How can a small helical protein grip a surface built largely from loops, where greasy side chains lie among charges of both signs and exposed backbone? That is the problem posed by this site on a DUF1499 domain-containing protein from Chloroflexales. A binder has to cover the nonpolar patches while compensating the polar groups it takes away from water.

Target sequence: MVGAPEGLGVRDGHLAPCPASPNCVSTQADQADREHAMTPIAYGGPAASAIASIAELVAAEPRTEIVTAEGPYLHAVFRSPTMGYPDDVEFYVDEAAGLIHFRSASRLGESDLGVNRRRMQGLIAALEAVLK

Starting design, an 89-residue minibinder: MKILTEEERKEVFEELLKEGFSEEEAEDILRMALFYVESLEKGKITFEEVKEKIKEEIKKVATDPRKARAHIFLFKLFEKLEKKHKKKQ

A model of the two together, with the target as the first chain:
């Protein structure tokens, strides 16, 4: 089993950068970097409410484990159904900016066949429905 | 040297669907195959070591027929890729 990579978490308002490999998406990537970039979620409420909603949505997904949920930050591991392939999903709520940032990255290999982007697209839709 | 070309990746995915795996499962199995291929191409592991790792996984998941079938597919795939690789030498 592959453990979590080093450098996850939030430092000075920033999640870890994506590596060069395409198996990572981030709202804090350069928006011109179409392979890695995604749009952050607009959110004007308290970070604690957002993190609680994120935790509920993540816990309802199959094969997930919440590793950390502290303050404006949540880290969960998603595992694929058959092979147990681990992806790290992180959220950071920037209350001052009114944004929820996220990063979704595979622990193994370089290619994810678009899994990380599709996961986050689904979670965004679910969060927007809940966080109104 | 490419152990698995992009056209072959597509063929593997279609084979997985024909064997009754869902698209999500086929994608998952293919991601694992690509991880092994990358390790082979970088010289980090041998074909024998890949096959032994897959055999170990089969033993761990023996009570779950769906997971067992997935690893058996991978084992057969890497037997095939090994034979192809040796013919090119």
């Amino acid at each position: 089993m592959v453990g979590a990579p080093e450098g996850l978490g939030v430092r000075d308002g920033h999640l870890a950068p994506c590596p060069a490999s395409p198996n990572c998406v981030s709202t804090q990537a350069d928006q011109a970097d179409r392979e890695h970039a995604m749009t952050p979620i607009a959110y004007g409420g308290p970070a604690a409410s957002a993190i609680a909603s994120i935790a509920e949505l993540v816990a309802a997904e199959p094969r997930t484990e919440i590793v950390t949920a502290e303050g404006p930050y949540l880290h969960a591991v998603f595992r694929s159904p058959t092979m147990g392939y681990p992806d790290d999903v992180e959220f950071y709520v920037d209350e001052a900016a009114g944004l929820i940032h996220f990063r979704s990255a595979s622990r193994l290999g370089e290619s994810d066949l678009g899994v990380n982007r599709r996961r986050m697209q689904g979670l965004i839709a679910a969060l927007e429905a809940v966080l109104k | 040297m490419k152990i698995l070309t992009e056209e072959e990746r597509k063929e593997v995915f279609e084979e997985l669907l024909k064997e009754g795996f869902s698209e999500e499962e086929a994608e998952d199995i293919l991601r694992m195959a690509l991880f092994y291929v990358e390790s082979l191409e970088k010289g980090k592991i041998t074909f024998e070591e890949v096959k032994e790792k897959i055999k170990e996984e089969i033993k761990k998941v023996a009570t779950d027929p769906r997971k067992a079938r997935a690893h058996i597919f991978l084992f057969k795939l890497f037997e095939k890729l090994e034979k192809k690789h040796k013919k090119k030498q």

All structures and effects on binding described here come from computation, not experiment. Every mutation is made in the binder.

## Step 1: Arg31Phe

Arg31, on binder helix 2, forms a salt bridge with target Asp87, hydrogen-bonds to Ser106 and lies against Tyr85, Asp112, Leu113 and Val115. Does Arg31Phe improve complementarity with the target?

Prediction: No, modelled binding worsens greatly, and Arg31 stays. The variant has no reliable placement on the target. A phenyl ring offers neither charge nor hydrogen bonds, which probably leaves target Asp87 and Ser106 unsatisfied.

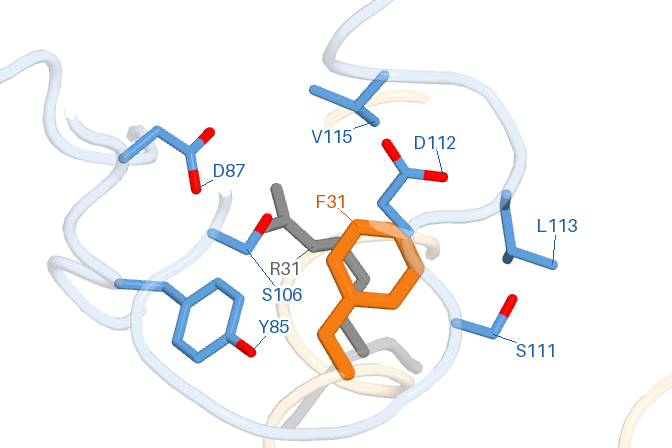
Arg31Phe, with the old side chain in gray, the new one in orange and target residues, including Tyr85, Asp87 and Ser106, in blue. The close-ups each come from a single predicted structure, whose polar contacts are dashed; the description keeps to bonds found in a majority of the models.

## Step 2: Arg66Met

Arg66, on helix 4, only grazes target Thr82. How does Arg66Met change affinity?

Prediction: It probably leaves affinity unchanged and is not kept. Binder Met66 and Asp28 gain contact with target Thr82 while binder Lys67 loses it, apparently an even trade.

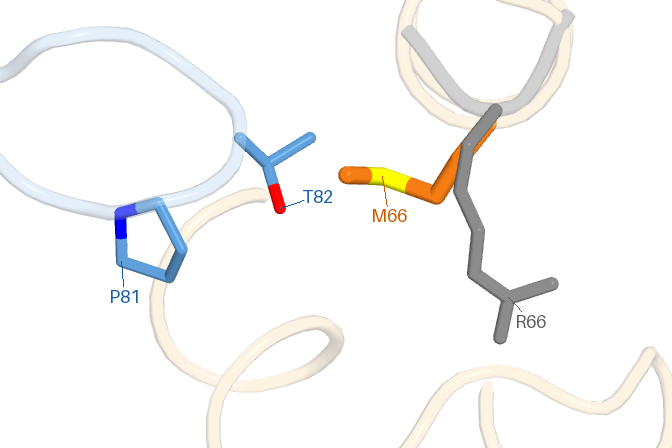
Arg66Met beside target Pro81 and Thr82.

## Step 3: Arg66Lys

Lysine keeps the positive charge of the arginine that brushes target Thr82. Can the Arg66Lys variant out-bind the best design so far?

Prediction: No, the two tie in the model, and Arg66 remains. The lysine makes no lasting target contact, which suggests that this peripheral position contributes little.

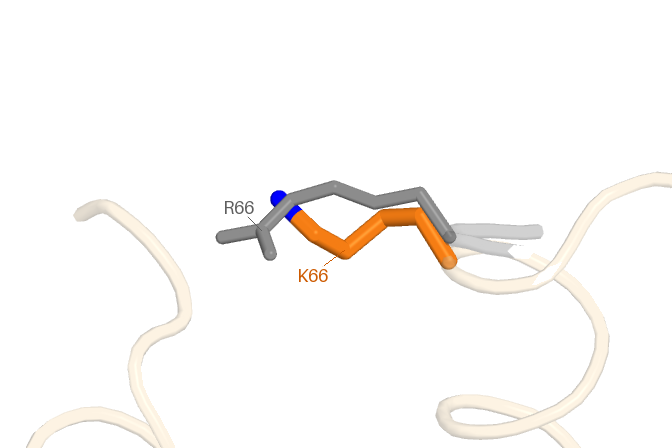
Arg66Lys, with no target residue near enough to show.

## Step 4: Arg31Lys

Arg31Lys puts a shorter cation in place of the arginine that engages target Asp87 and Ser106. Does it improve the fit?

Prediction: No, computed binding worsens, and the mutation is dropped. No dependable bound arrangement emerges. Charge alone seems insufficient: the site probably needs arginine's reach and its flat guanidinium group, which can donate hydrogen bonds in several directions.

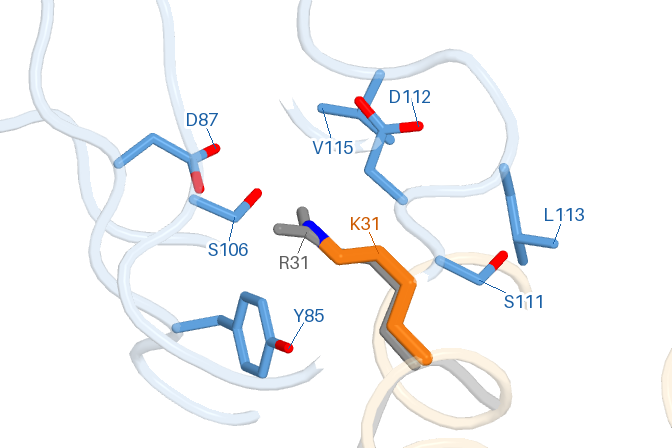
Arg31Lys among target Tyr85, Asp87, Ser106 and Leu113.

## Step 5: Glu24Leu and Glu38Lys

On helix 2, Glu24 pairs with target Arg63 and rests on Pro81. Binder Glu38 lies against target Gly109 and the like-charged Glu110. How do Glu24Leu and Glu38Lys together change affinity?

Prediction: They probably lower it, so both glutamates stay. The binder's placement is too uncertain to assign new contacts. Losing the salt bridge may outweigh any relief of repulsion, but either mutation could be responsible.

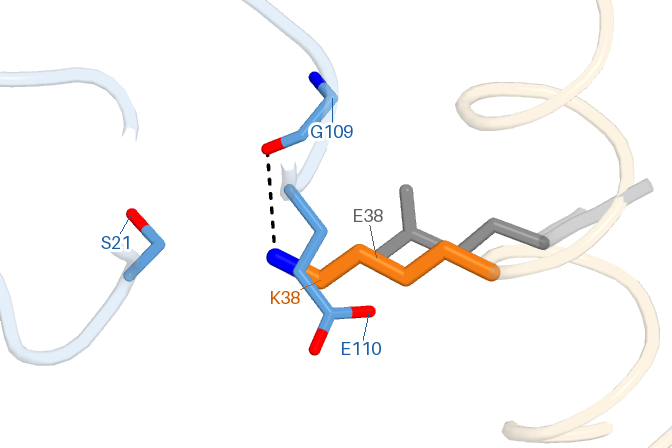
Glu38Lys near target Ser21, Gly109 and Glu110.

## Step 6: Arg69Lys

Arg69, on helix 4, has no persistent contact with the target. Can the Arg69Lys variant out-bind the best design so far?

Prediction: No, it is expected to tie and is set aside. Lys69 also stays clear of the target. Binder Glu38 is no longer close to the charge of target Glu110, and binder Lys67 leaves target Thr82, with no evident net effect.

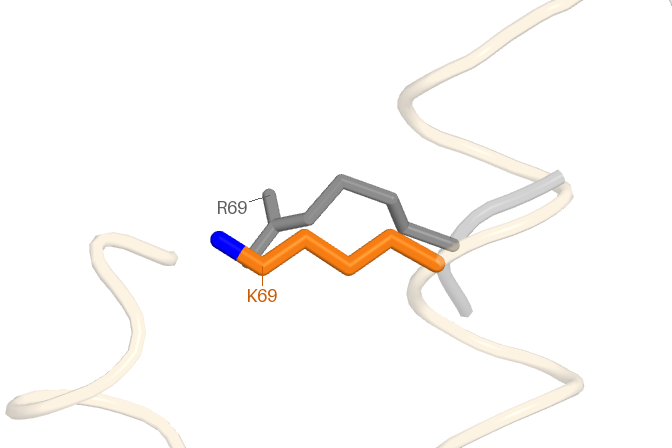
Arg69Lys, with no target residue within drawing range.

## Step 7: Glu25Arg

Glu25, on helix 2, skims target Thr82. Does Arg in its place, Glu25Arg, make the interface more complementary?

Prediction: No, modelled binding is unchanged, and Glu25 is retained. Arg25 hydrogen-bonds to target Thr82, while binder Lys67 loses its contact there. The two changes may cancel, or the new bond may be worth little more than one to water.

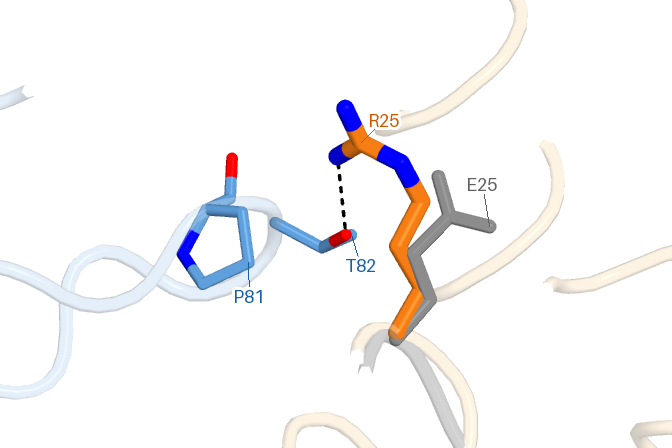
Arg25 replacing Glu25 next to target Pro81 and Thr82.

## Step 8: Asp28Phe

Asp28, on helix 2, hydrogen-bonds to target Ser80 and the backbone of Thr82 and Met83, and sits against Ser80, Pro81 and Met83. How does Asp28Phe change affinity?

Prediction: It probably lowers it sharply and is discarded. No convincing complex forms in the model. The ring cannot make aspartate's hydrogen bonds and, perhaps more importantly, looks too bulky for a spot so close to the target.

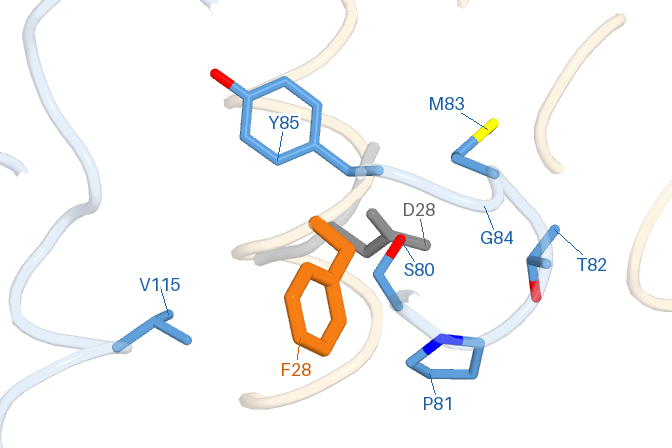
Asp28Phe with target Ser80, Pro81, Thr82, Met83 and Tyr85.

## Step 9: Asp28Gly

Asp28Gly removes the same side chain, along with its hydrogen bonds to target Ser80 and the adjoining loop. Can this variant out-bind the best design so far?

Prediction: Yes, by a large computed margin, and it becomes the best design so far. Gly28 only brushes target Ser80, Met83 and Tyr85, but binder Glu25 now settles against target Pro81 and Thr82 and hydrogen-bonds to Thr82.

Removing the side chain probably lets the helix seat more closely. Burying a carboxylate also means stripping away its water, a cost that aspartate's hydrogen bonds may not repay.

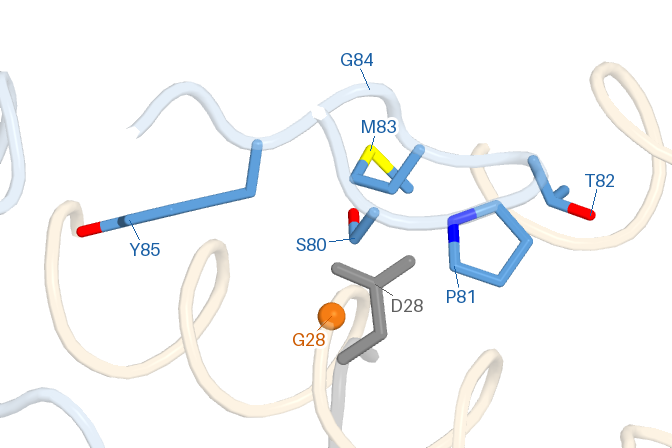
Asp28Gly facing the target segment from Ser80 to Tyr85.

## Step 10: Glu8Asp

Glu8 lies on helix 1 and does not engage the target. Does Glu8Asp improve complementarity in the Gly28 design?

Prediction: No, expected binding stays the same, so Glu8 remains. The shorter acid finds no target partner either.

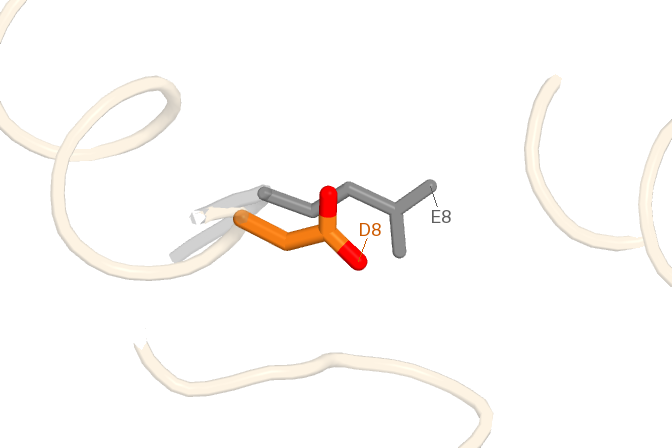
Glu8Asp, with no target residue close enough to appear.

## Step 11: Met32Phe

Met32, on helix 2, touches target Met1, Met83 and Tyr85. What does Met32Phe do to affinity?

Prediction: It probably raises it, and Phe32 is carried forward with Gly28. The ring keeps target Met83 and Tyr85, gives up Met1 and adds Gly84 and Leu108. Binder Ala70 also comes to rest on target Met83. A broad, rigid ring plausibly covers this nonpolar patch better than flexible methionine does.

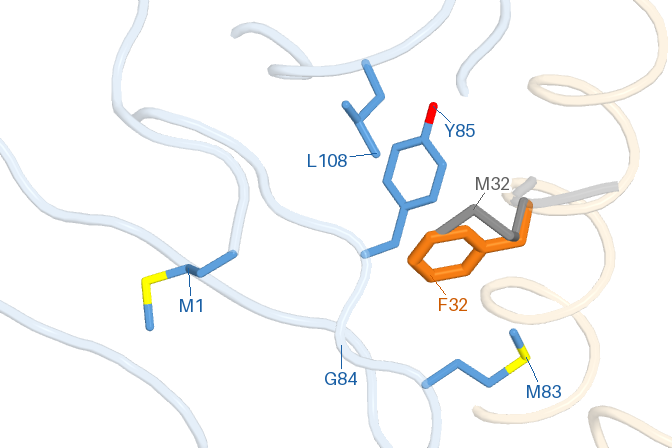
Met32Phe with target Met1, Met83, Gly84, Tyr85 and Leu108.

## Step 12: Gly28Gln

Gly28 now makes only glancing contact with target Ser80 and Tyr85. Can the Gly28Gln variant out-bind the best design so far?

Prediction: No, it falls far short in the model, and Gly28 stays. The variant cannot be placed with confidence. Polar glutamine and nonpolar phenylalanine both fare badly here, which points to lack of room as the shared cause.

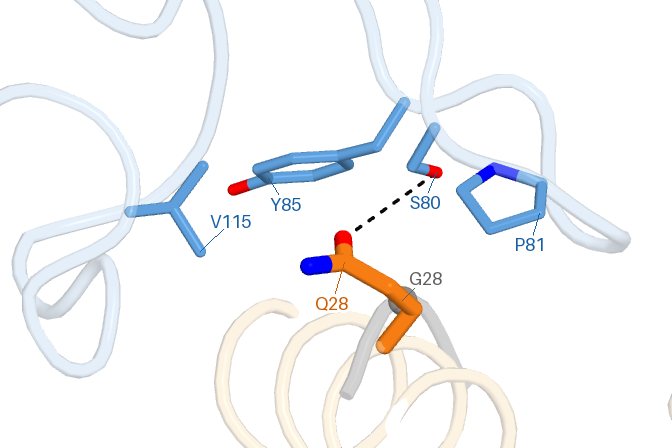
Gly28Gln near target Ser80, Pro81, Tyr85 and Val115.

## Step 13: Val37Ser and Val50Ala

Neither Val37 on helix 2 nor Val50 on helix 3 touches the target consistently. Do Val37Ser and Val50Ala together improve the interface?

Prediction: Yes, computed binding improves, and both join the best design so far. Neither new residue engages the target, and binder Phe35 loses contact with target Gly109. The contacts do not explain the gain, and neither mutation can be credited alone.

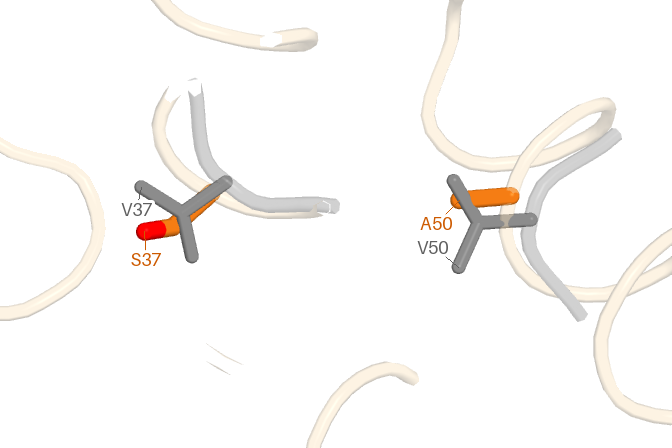
Val37Ser and Val50Ala, with no target residue near enough to draw.

## Step 14: Glu38Gln

By now, binder Glu38 leans on target Glu110 and hydrogen-bonds to the backbone of Glu110 and Ser111, as well as the Ser111 side chain. How does Glu38Gln change affinity?

Prediction: It probably lowers it, so Glu38 is kept. Gln38 holds the bonds to the target's Glu110 backbone and Ser111 side chain, but loses the Ser111 backbone bond and the packing against Glu110. Binder Glu27 gains contact with target Leu113. A carboxylate accepts hydrogen bonds through both oxygens, which likely suits this loop better than an amide with a single oxygen.

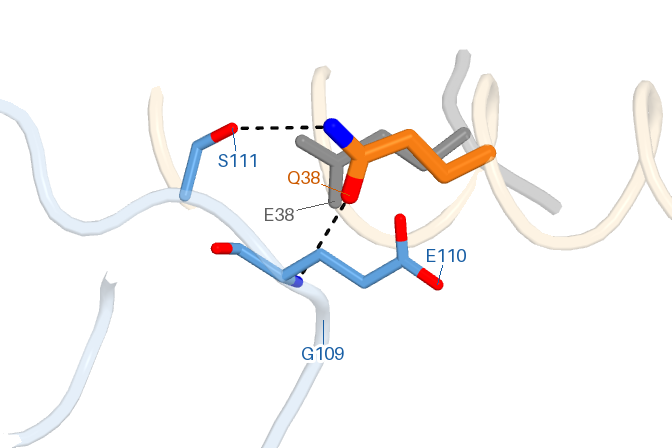
Glu38Gln beside target Gly109, Glu110 and Ser111.

## Step 15: Lys76Asn

Lys76, on helix 4, has no regular partner on the target. Can the Lys76Asn variant out-bind the best design so far?

Prediction: No, modelled binding is level, and the mutation is left out. Asn76 likewise stays outside the interface.

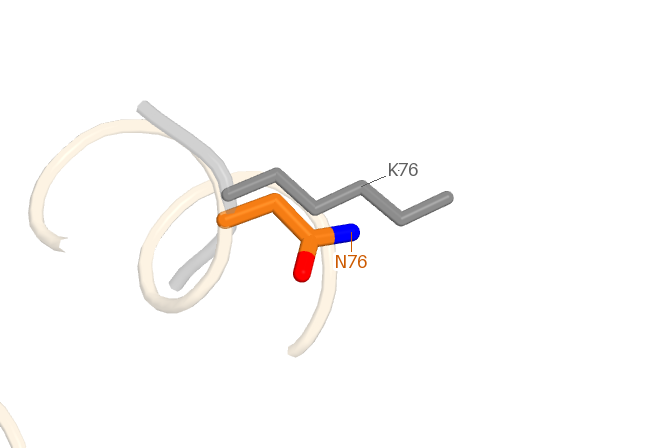
Lys76Asn, with no target residue in range.

## Step 16: Glu8Asp

Binder Glu8 still makes no lasting target contact. Does Glu8Asp improve complementarity now that the binder also carries Phe32, Ser37 and Ala50?

Prediction: No, computed binding is again unchanged, and Glu8 stays. Asp8 seems too remote from the target to matter.

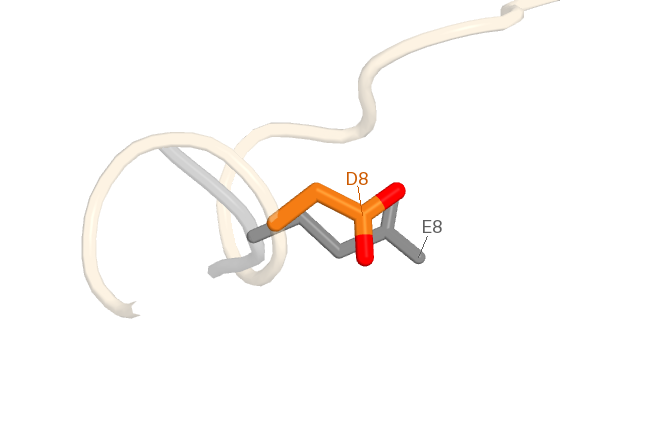
Glu8Asp, again with no target residue close enough to show.

## What does this target want from a binder?

The best design overall comes from step 13. It carries Asp28Gly, Met32Phe, Val37Ser and Val50Ala, has a confidently modelled interface and is predicted to bind far better than the starting design.

Final sequence: MKILTEEERKEVFEELLKEGFSEEEAEGILRFALFYSESLEKGKITFEEAKEKIKEEIKKVATDPRKARAHIFLFKLFEKLEKKHKKKQ

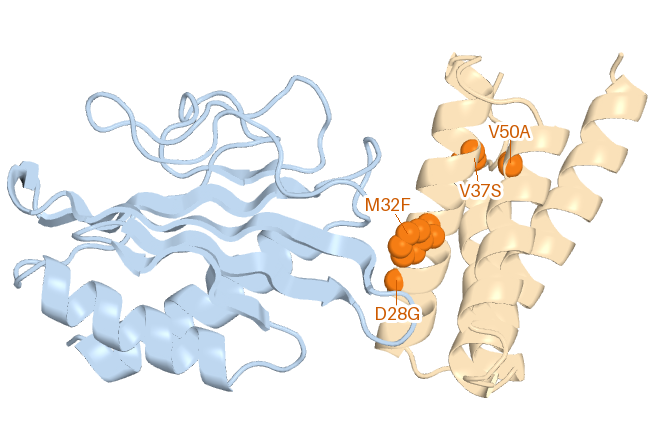
The whole final complex, with the target in pale blue, the binder in pale orange and side chains that differ from the start as orange spheres.

The predictions favor an interface carried by binder helix 2, with glycine at position 28 where room appears scarce. They favor arginine at 31 for target Asp87 and Ser106, phenylalanine at 32 for the patch around target Met83, Tyr85 and Leu108, and glutamate at 38 for the target loop at Glu110 and Ser111.

Around this core, binder Glu24, Glu27 and Lys42 form salt bridges with target Arg63, Arg118 and Glu110, respectively. Binder Leu30 and Leu34 cover target Leu113, while binder Ile29, Ala70, His71 and Leu74 surround target Met83. No step isolates the worth of these contacts.

The predictions argue against bulk at binder position 28 and against even conservative replacements of Arg31 or Glu38. The mutations tried at positions 8, 25, 66, 69 and 76 make little difference, although the pair at 37 and 50 suggests that residues outside the interface can still matter.